The target is small ribosomal subunit protein bS6 from an Omnitrophica bacterium.

Target sequence: MPAYEAMIIFRPGLGEEEQKARVSEVENILKENQAALQSSQVFGKRRLAYEINKYKEGLYYLINFSASGGAAVSRLKAACNINENVLRVLVVKKEAKSG

Starting nanobody, numbered sequentially along the chain: EVQLVESGGGVVQPGGSLRLSCVASRIDVEYAFLAWYRQTPGNQRDWLATIMVGDYTTYADSVKGRFTVSRDNAKNTVYLQMNSLRPEDTALYYCRDLLAGYWGQGTLVTVSS

Predicted structure:
Amino acid sequence: MPAYEAMIIFRPGLGEEEQKARVSEVENILKENQAALQSSQVFGKRRLAYEINKYKEGLYYLINFSASGGAAVSRLKAACNINENVLRVLVVKKEAKSG
Amino acid sequence: EVQLVESGGGVVQPGGSLRLSCVASRIDVEYAFLAWYRQTPGNQRDWLATIMVGDYTTYADSVKGRFTVSRDNAKNTVYLQMNSLRPEDTALYYCRDLLAGYWGQGTLVTVSS
């Protein structure tokens, strides 16, 4: 199965319980779409290179998973795009197409 | 707006080394989320490596151990050090700001004997 890395930036100011809930939501979306989780790690609050929605910091969350087809990635992006707590979602495919 | 300018491409023999540069403006590379991609004729841009805040780096399996991403905050520049180059590494190489989706213009690398 192809391997992916997603980086999600949440708004700052989430408390510990809110962070756990947001992380669980992401993990569940991936599991429900046949992805196998490889790692799930909150990196903490970091300064942003530029303002996003007037925030100068964001809570960085990194999740590595493998999935067949594009459903897990598409569903994750869609859920993050409507989630007011998510400033950005970025997904890269770690395996090159021909390699 | 963010601008990214790649340079350092050229012709190199198999087994050789080359260092690409990505000079950024209107973005502070210290806090940026930047990636290198490459594109061969016929199409898709392939992700190669990412560097993010705190110098956390991730690599595609095809280049792991041969390519290294680094940055120089004083020059506002991100580098791609390419070692043990192979003919299949011949491509147009791009730097990308992952947060905003901006691409540079690309720099050509040709690996041939």
């Amino acid at each position: 199965m192809p391997a992916y890395e997603a980086m999600i930036i949440f708004r700052p100011g989430l408390g510990e319980e809110e962070q756990k809930a947001r992380v669980s939501e992401v993990e569940n979306i991936l599991k429900e779409n046949q992805a196998a989780l490889q790692s799930s790690q909150v990196f903490g609050k970091r300064r942003l290179a530029y303002e996003i929605n007037k925030y100068k910091e964001g809570l960085y969350y990194l999740i590595n998973f493998s999935a067949s087809g594009g459903a897990a990635v598409s569903r994750l992006k869609a859920a993050c795009n409507i989630n007011e707590n998510v400033l950005r979602v970025l997904v890269v495919k770690k395996e090159a197409k021909s390699g | 707006e963010v601008q990214l300018v790649e340079s350092g491409g050229g012709v190199v023999q198999p087994g050789g080394s080359l260092r690409l540069s990505c000079v950024a403006s209107r973005i502070d590379v210290e806090y940026a989320f930047l990636a290198w991609y490459r594109q061969t004729p016929g199409n898709q841009r392939d992700w190669l490596a990412t560097i993010m805040v705190g110098d956390y780096t991730t690599y595609a399996d095809s280049v792991k151990g041969r390519f290294t991403v680094s940055r120089d905050n004083a020059k506002n520049t991100v580098y791609l050090q390419m070692n043990s180059l192979r003919p299949e590494d011949t491509a147009l190489y791009y730097c990308r700001d992952l947060l905003a989706g901006y691409w540079g213009q690309g720099t050509l690398v040709t690996v041939s004997s």

All structures and binding outcomes here are computed predictions, with no measured affinities behind them.

What does Thr58→Asp do in the binder's CDR2?

Prediction: The swap is harmless, with no clear gain. Thr58 hydrogen-bonds to the target's Glu5 and rests against it. Aspartate instead puts a negative charge beside that glutamate while forming a salt bridge with target Lys94, and the repulsion and attraction may roughly cancel. The starting design remains the current lead.

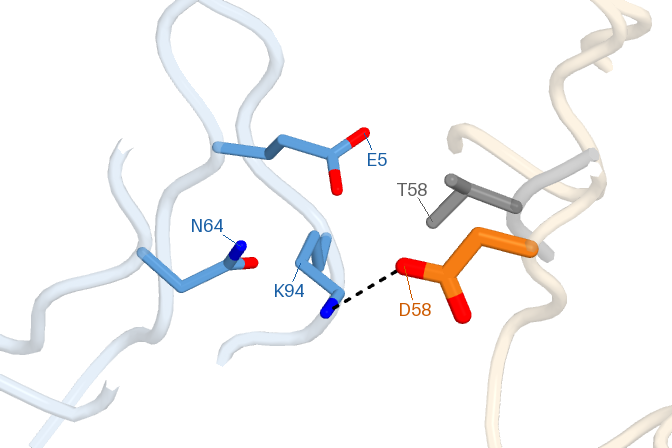
Thr58→Asp is shown with target Glu5, Asn64 and Lys94, with the old side chain gray, the new one orange and target residues blue. Only one of the repeated predictions is pictured each time, with dashes for its possible hydrogen bonds; the discussion ignores those that don't recur across predictions.

How does the binder fare with Tyr56→Phe/Leu99→Trp, in CDR2 and CDR3?

Prediction: This variant is a poorer predicted binder and is dropped. In the lead, Tyr56 lies against target Phe43 and Leu62, and Leu99 against target Tyr50, Arg88 and Leu90. One swap removes a hydroxyl and the other adds a bulky double ring, but the variant has no reliable pose, and neither can be blamed alone.

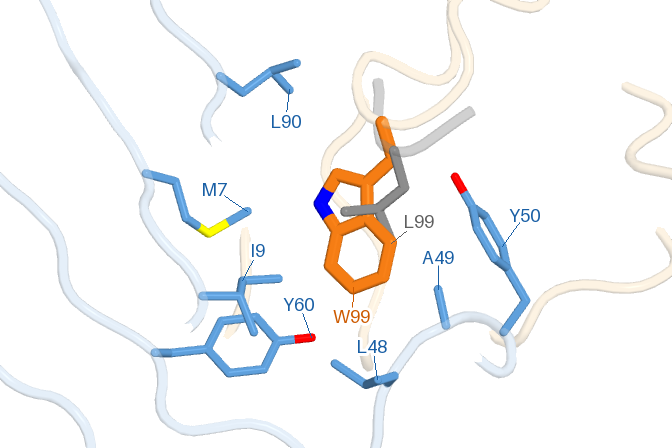
Leu99→Trp is shown with target Met7, Ile9, Leu48, Ala49, Tyr50, Tyr60 and Leu90.

What comes of Phe33→Ile/Asp55→Gly, in CDR1 and CDR2?

Prediction: The pair is helpful and becomes the current lead. Phe33 touches target Met7 and Leu90, whereas the smaller, branched isoleucine touches Met7 and Tyr60. Position 55 makes no lasting contact in either form. In CDR3, Leu99 leaves target Leu90 but gains a backbone hydrogen bond to target Tyr50, which binder Ala100 now packs against. The binder may be settling differently, though this variant cannot divide the credit between the swaps.

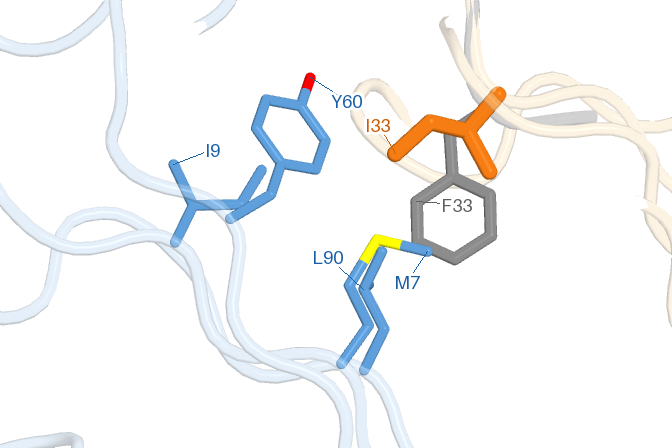
Phe33→Ile is shown with target Met7, Ile9, Tyr60 and Leu90.

What happens with Leu99→Phe in CDR3?

Prediction: Binding is essentially unchanged, so the lead keeps leucine. The ring retains packing on target Tyr50 and Arg88 and reaches Ile9, Leu48 and Ile52, while binder Val2 and Asp97 also engage Tyr50. However, backbone hydrogen bonds disappear from binder positions 99 and 100, as does one between binder Asp61 and target Lys94. In this setting, wider hydrophobic contact seems only to offset the losses.

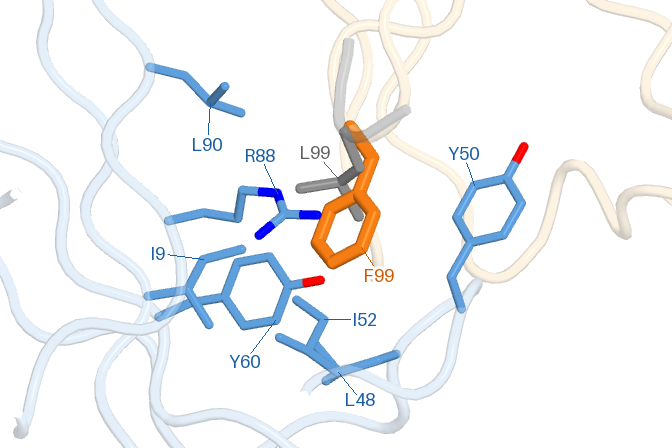
Leu99→Phe is shown with target Ile9, Leu48, Tyr50, Ile52, Tyr60, Arg88 and Leu90.

What if Ile33→Phe restores the original CDR1 residue while Gly55 stays?

Prediction: The reversal is very harmful and is rejected. Ile33 fits against target Met7 and Tyr60, and with phenylalanine the complex has no dependable pose. Because only position 33 changes, this shows that isoleucine matters in the current lead, perhaps because a compact side chain seats better on the target's strands.

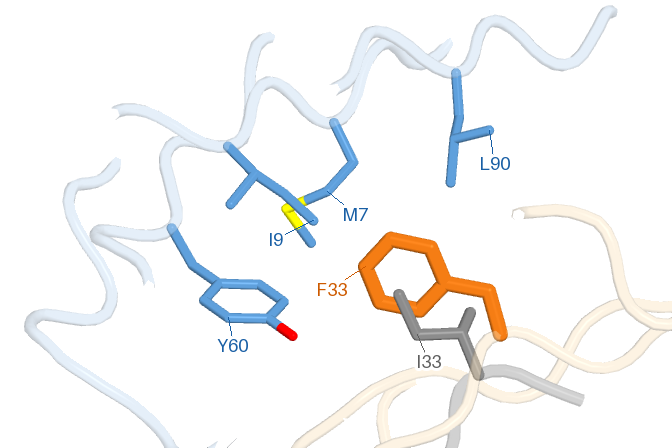
Ile33→Phe is shown with target Met7, Ile9, Tyr60 and Leu90.

How does Ile27→Gly in CDR1 affect binding?

Prediction: It gives a poorer predicted binder, and Ile27 stays. Isoleucine covers Ala49 and Tyr50 in a target loop, while glycine, having no side chain, holds no steady contact. Losing that small hydrophobic patch probably explains the decline.

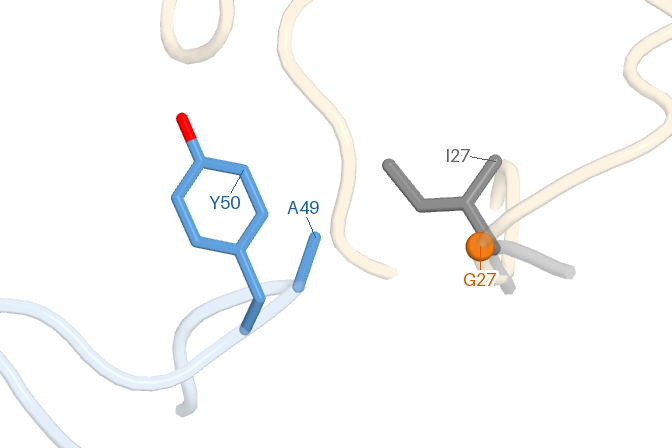
Ile27→Gly is shown with target Ala49 and Tyr50.

What is the effect of Tyr56→Gly in CDR2?

Prediction: The variant is a far poorer predicted binder and is discarded. Tyr56 packs on the ring of target Phe43, and without its side chain no convincing pose emerges. The tyrosine may be an anchor, although glycine could also make the loop too flexible.

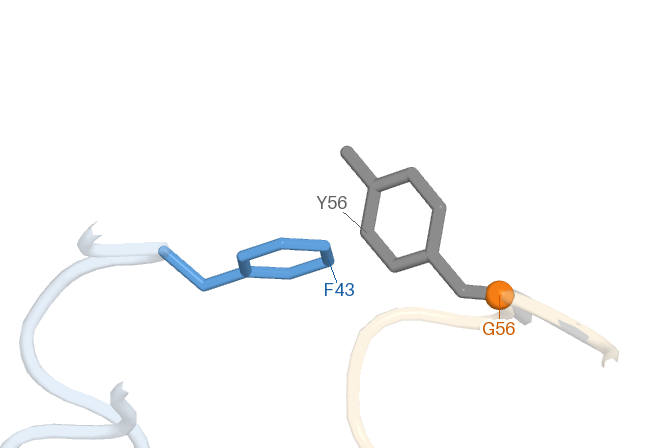
Tyr56→Gly is shown with target Phe43, with the variant laid onto the earlier design's pose.

And what about Tyr56→Leu at the same position?

Prediction: This swap is harmful, so tyrosine is retained. Leucine still reaches target Phe43, but the backbone hydrogen bond between binder Asp61 and target Lys94 is lost. Simply touching Phe43 appears insufficient, and tyrosine's flat ring, its hydroxyl or both may contribute.

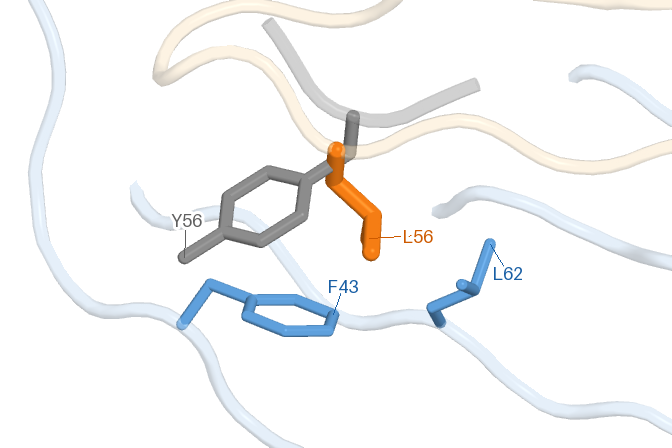
Tyr56→Leu is shown with target Phe43 and Leu62.

Where does Val53→Pro in CDR2 leave the design?

Prediction: The result is a better predicted binder, which takes over as the current lead. Valine packs on target Arg46 and Tyr60, and proline in this model only on Tyr60, so the contacts do not explain the gain. Proline restricts the backbone and may hold CDR2 in a shape suited to the target.

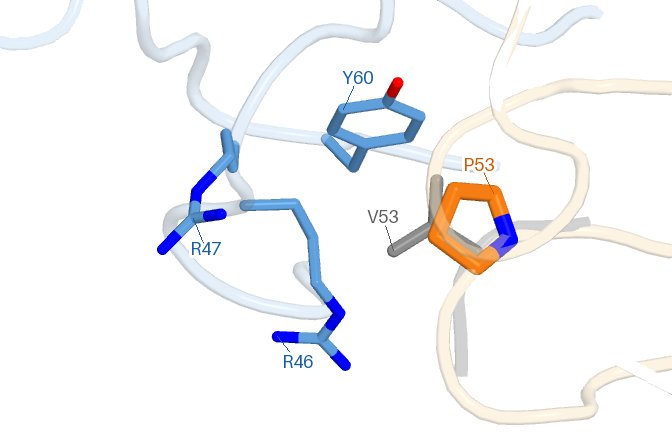
Val53→Pro is shown with target Arg46, Arg47 and Tyr60.

How does Leu99→Phe behave with Pro53 in place?

Prediction: Here it is helpful, and Phe99 joins the current lead. Leucine touches target Tyr50 and Arg88, and phenylalanine adds Ile9 and Ile52, plausibly filling a hydrophobic patch more completely. Binder Asp61 meanwhile loses its contacts with target Lys94 and Glu95. The same swap made no clear difference alongside Val53, which suggests that its value depends on the rest of the binder.

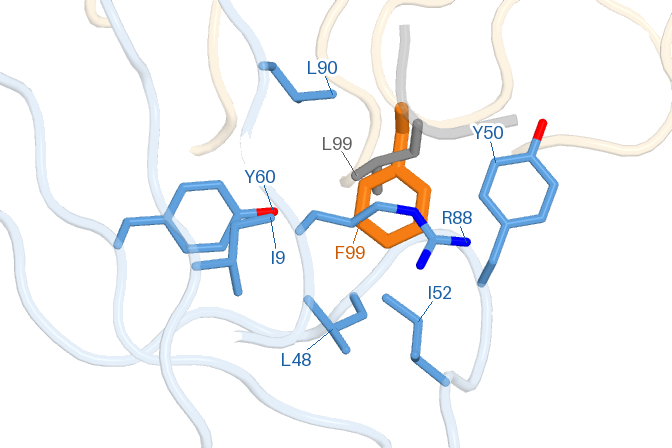
Leu99→Phe is shown with target Ile9, Leu48, Tyr50, Ile52, Tyr60, Arg88 and Leu90.

What follows from Ile33→Phe/Phe99→Met, in CDR1 and CDR3?

Prediction: Together they are very harmful, and neither is kept. Phe33 adds target Met7 and Ile9 to the Tyr60 contact that isoleucine makes. Met99 keeps target Ile9, Tyr50 and Arg88 and forms a backbone hydrogen bond to Tyr50, but misses Ile52. Binder Val2 and Ile27 both slip off Tyr50, and binder Met52 shifts from target Leu62 to Phe43. The damage agrees with the earlier result for Phe33 alone, but methionine's share is unknown.

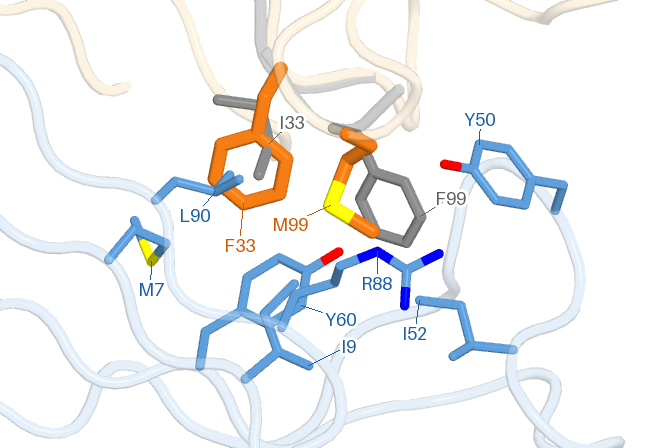
Ile33→Phe/Phe99→Met is shown with target Met7, Ile9, Tyr50, Ile52, Tyr60, Arg88 and Leu90.

What does a large aromatic side chain do in CDR1, with Ile27→Trp?

Prediction: It makes a poorer predicted binder and is set aside. Tryptophan fails to keep isoleucine's hold on target Ala49 and Tyr50, and binder Val2 and Asp97 lose Tyr50 as well. Since glycine is also harmful, this position seems to suit a medium-sized hydrophobic residue.

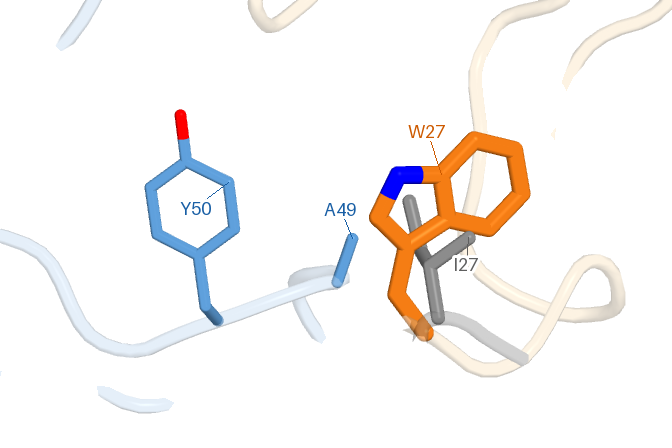
Ile27→Trp is shown with target Ala49 and Tyr50.

How does the design respond to Asp97→Tyr in CDR3?

Prediction: The swap is very harmful, and the lead keeps aspartate. Asp97 both hydrogen-bonds to target Tyr50 and packs against it, whereas the tyrosine variant cannot be placed with confidence. Replacing a short hydrogen-bond acceptor with a large ring may break that bond and crowd the residues around Tyr50.

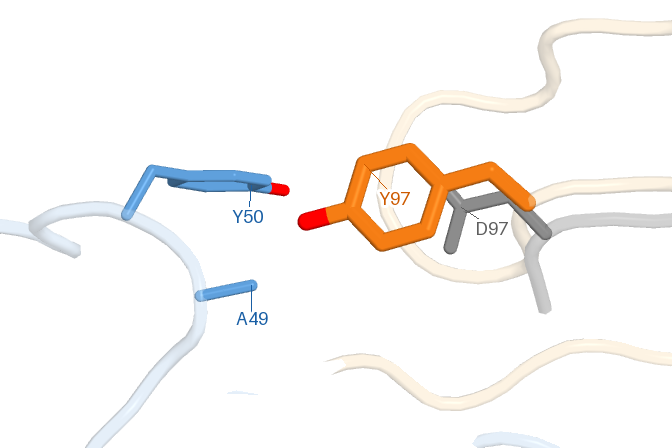
Asp97→Tyr is shown with target Ala49 and Tyr50.

What about the neighboring CDR3 swap, Leu98→Trp?

Prediction: The variant is a poorer predicted binder, so Leu98 remains. Leucine only grazes target Met7, Leu90 and Val92. Tryptophan packs properly on Leu90, and binder Asp61 regains target Lys94 and Glu95, but binder Phe99 trades target Arg88 for Ala49. The extra bulk may nudge Phe99 out of its preferred position, outweighing the new contacts.

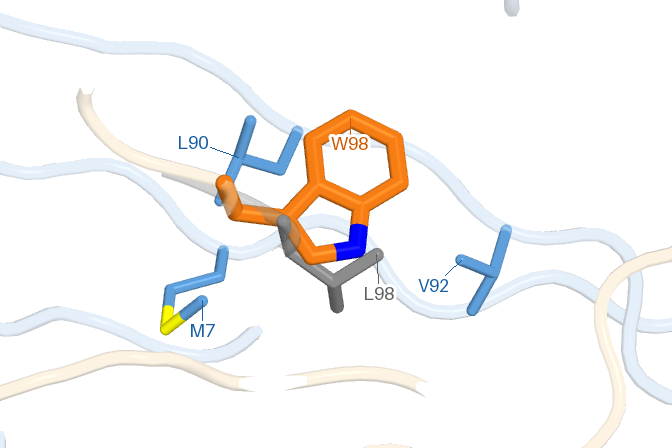
Leu98→Trp is shown with target Met7, Leu90 and Val92.

What difference does Thr58→Ser make in CDR2?

Prediction: Serine is helpful, and this variant becomes the current lead. It preserves the hydrogen bond to target Glu5 while giving up threonine's packing on that residue. No added contact accounts for the gain, though a hydroxyl without the adjoining methyl group may approach the carboxylate more comfortably.

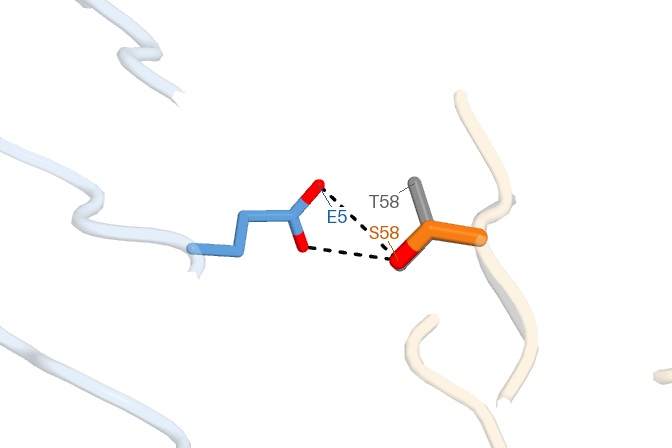
Thr58→Ser is shown with target Glu5.

How does Ala100→Gly in CDR3 turn out?

Prediction: It is harmless but brings no advantage, and the lead retains alanine. Ala100 rests on target Tyr50, which glycine merely brushes. The methyl group apparently contributes little, perhaps because several other binder residues already surround that ring.

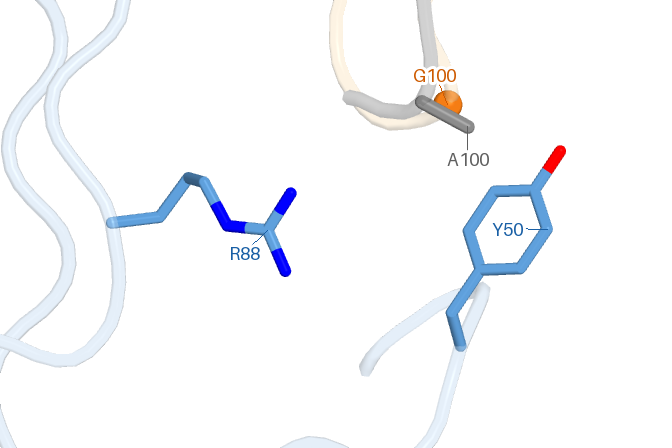
Ala100→Gly is shown with target Tyr50 and Arg88.

What happens when Ser58→His/Phe99→Trp changes CDR2 and CDR3 together?

Prediction: This is a much poorer predicted binder, and it is not carried forward. The swaps replace both the hydroxyl that bonds to target Glu5 and the ring that contacts target Ile9, Tyr50, Ile52 and Arg88, and no trustworthy pose results. Either larger side chain could be a bad fit. Trp99 appears in two poorer variants, but never as the only swap.

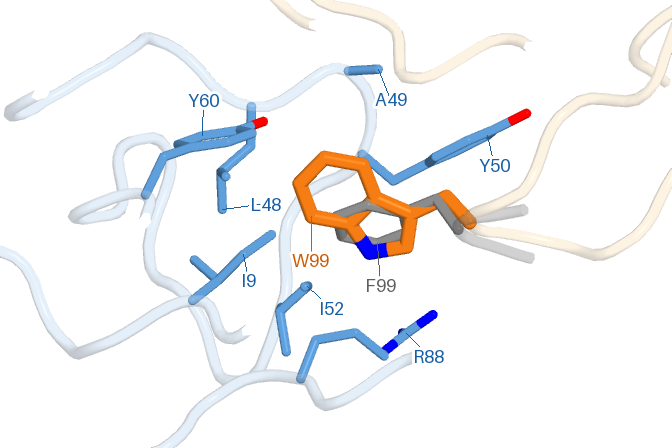
Phe99→Trp is shown with target Ile9, Leu48, Ala49, Tyr50, Ile52, Tyr60 and Arg88.

What is the outcome of Ala32→Tyr/Ser58→Lys, in CDR1 and CDR2?

Prediction: The combination is very harmful and leaves the lead as it is. Ala32 makes only faint contact with target Ala49, and Ser58 hydrogen-bonds to target Glu5. Lysine could in principle pair with that glutamate, but the variant's pose is too uncertain to read. Tyrosine's bulk, lysine's length or both may be responsible.

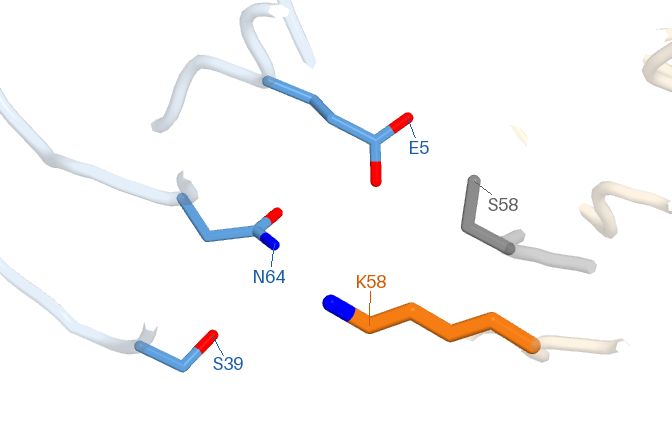
Ser58→Lys is shown with target Glu5, Ser39 and Asn64.

The best design overall carries Phe33→Ile/Val53→Pro/Asp55→Gly/Thr58→Ser/Leu99→Phe. It is a far better predicted binder than the starting nanobody, and its interface is modelled with confidence.

Final sequence: EVQLVESGGGVVQPGGSLRLSCVASRIDVEYAILAWYRQTPGNQRDWLATIMPGGYTSYADSVKGRFTVSRDNAKNTVYLQMNSLRPEDTALYYCRDLFAGYWGQGTLVTVSS

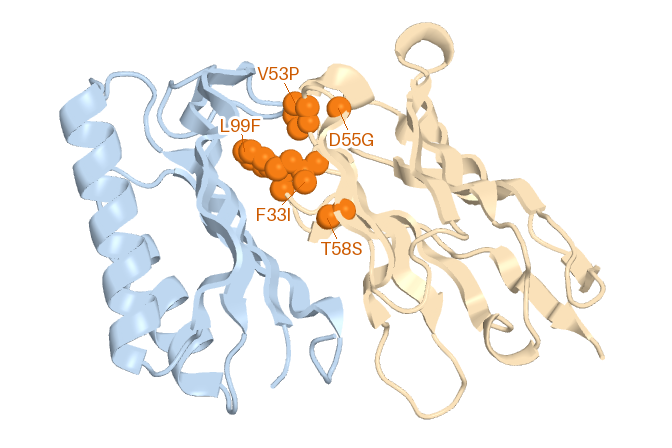
The whole final complex is shown with the target pale blue, the binder pale orange and the side chains that differ from the start as orange spheres.

The predictions favor a binder that surrounds Tyr50 in the target's loop while covering the neighboring strands. Around Tyr50, they favor a medium-sized hydrophobic isoleucine at binder position 27, a hydrogen-bonding aspartate at 97 and, with Pro53 present, a phenylalanine at 99 that also reaches target Ile9, Ile52 and Arg88. Position 100 tolerates alanine or glycine.

On the strands, the preferred binder residues are a compact Ile33 against target Tyr60, a rigid Pro53 that meets target Tyr60 and Arg46 in the final model, and Leu98 against target Val92. Tyr56 supplies a ring for target Phe43 and Leu62 and, in the final model, a hydrogen bond to target Glu5, which is also served by the small hydroxyl side chain of binder Ser58. Binder Tyr31, Trp47 and Met52 add further packing, but no variant tests them.

The predictions argue against stripping the side chain from binder position 27 or 56, putting leucine at 56, or placing large aromatics at 27, 33, 97 or 98. Tryptophan or methionine at 99, histidine or lysine at 58, phenylalanine at 56 and tyrosine at 32 are suspect only as members of poorer pairs. Overall, the models favor side chains sized to their sites, and extra contacts alone do not ensure a better predicted binder.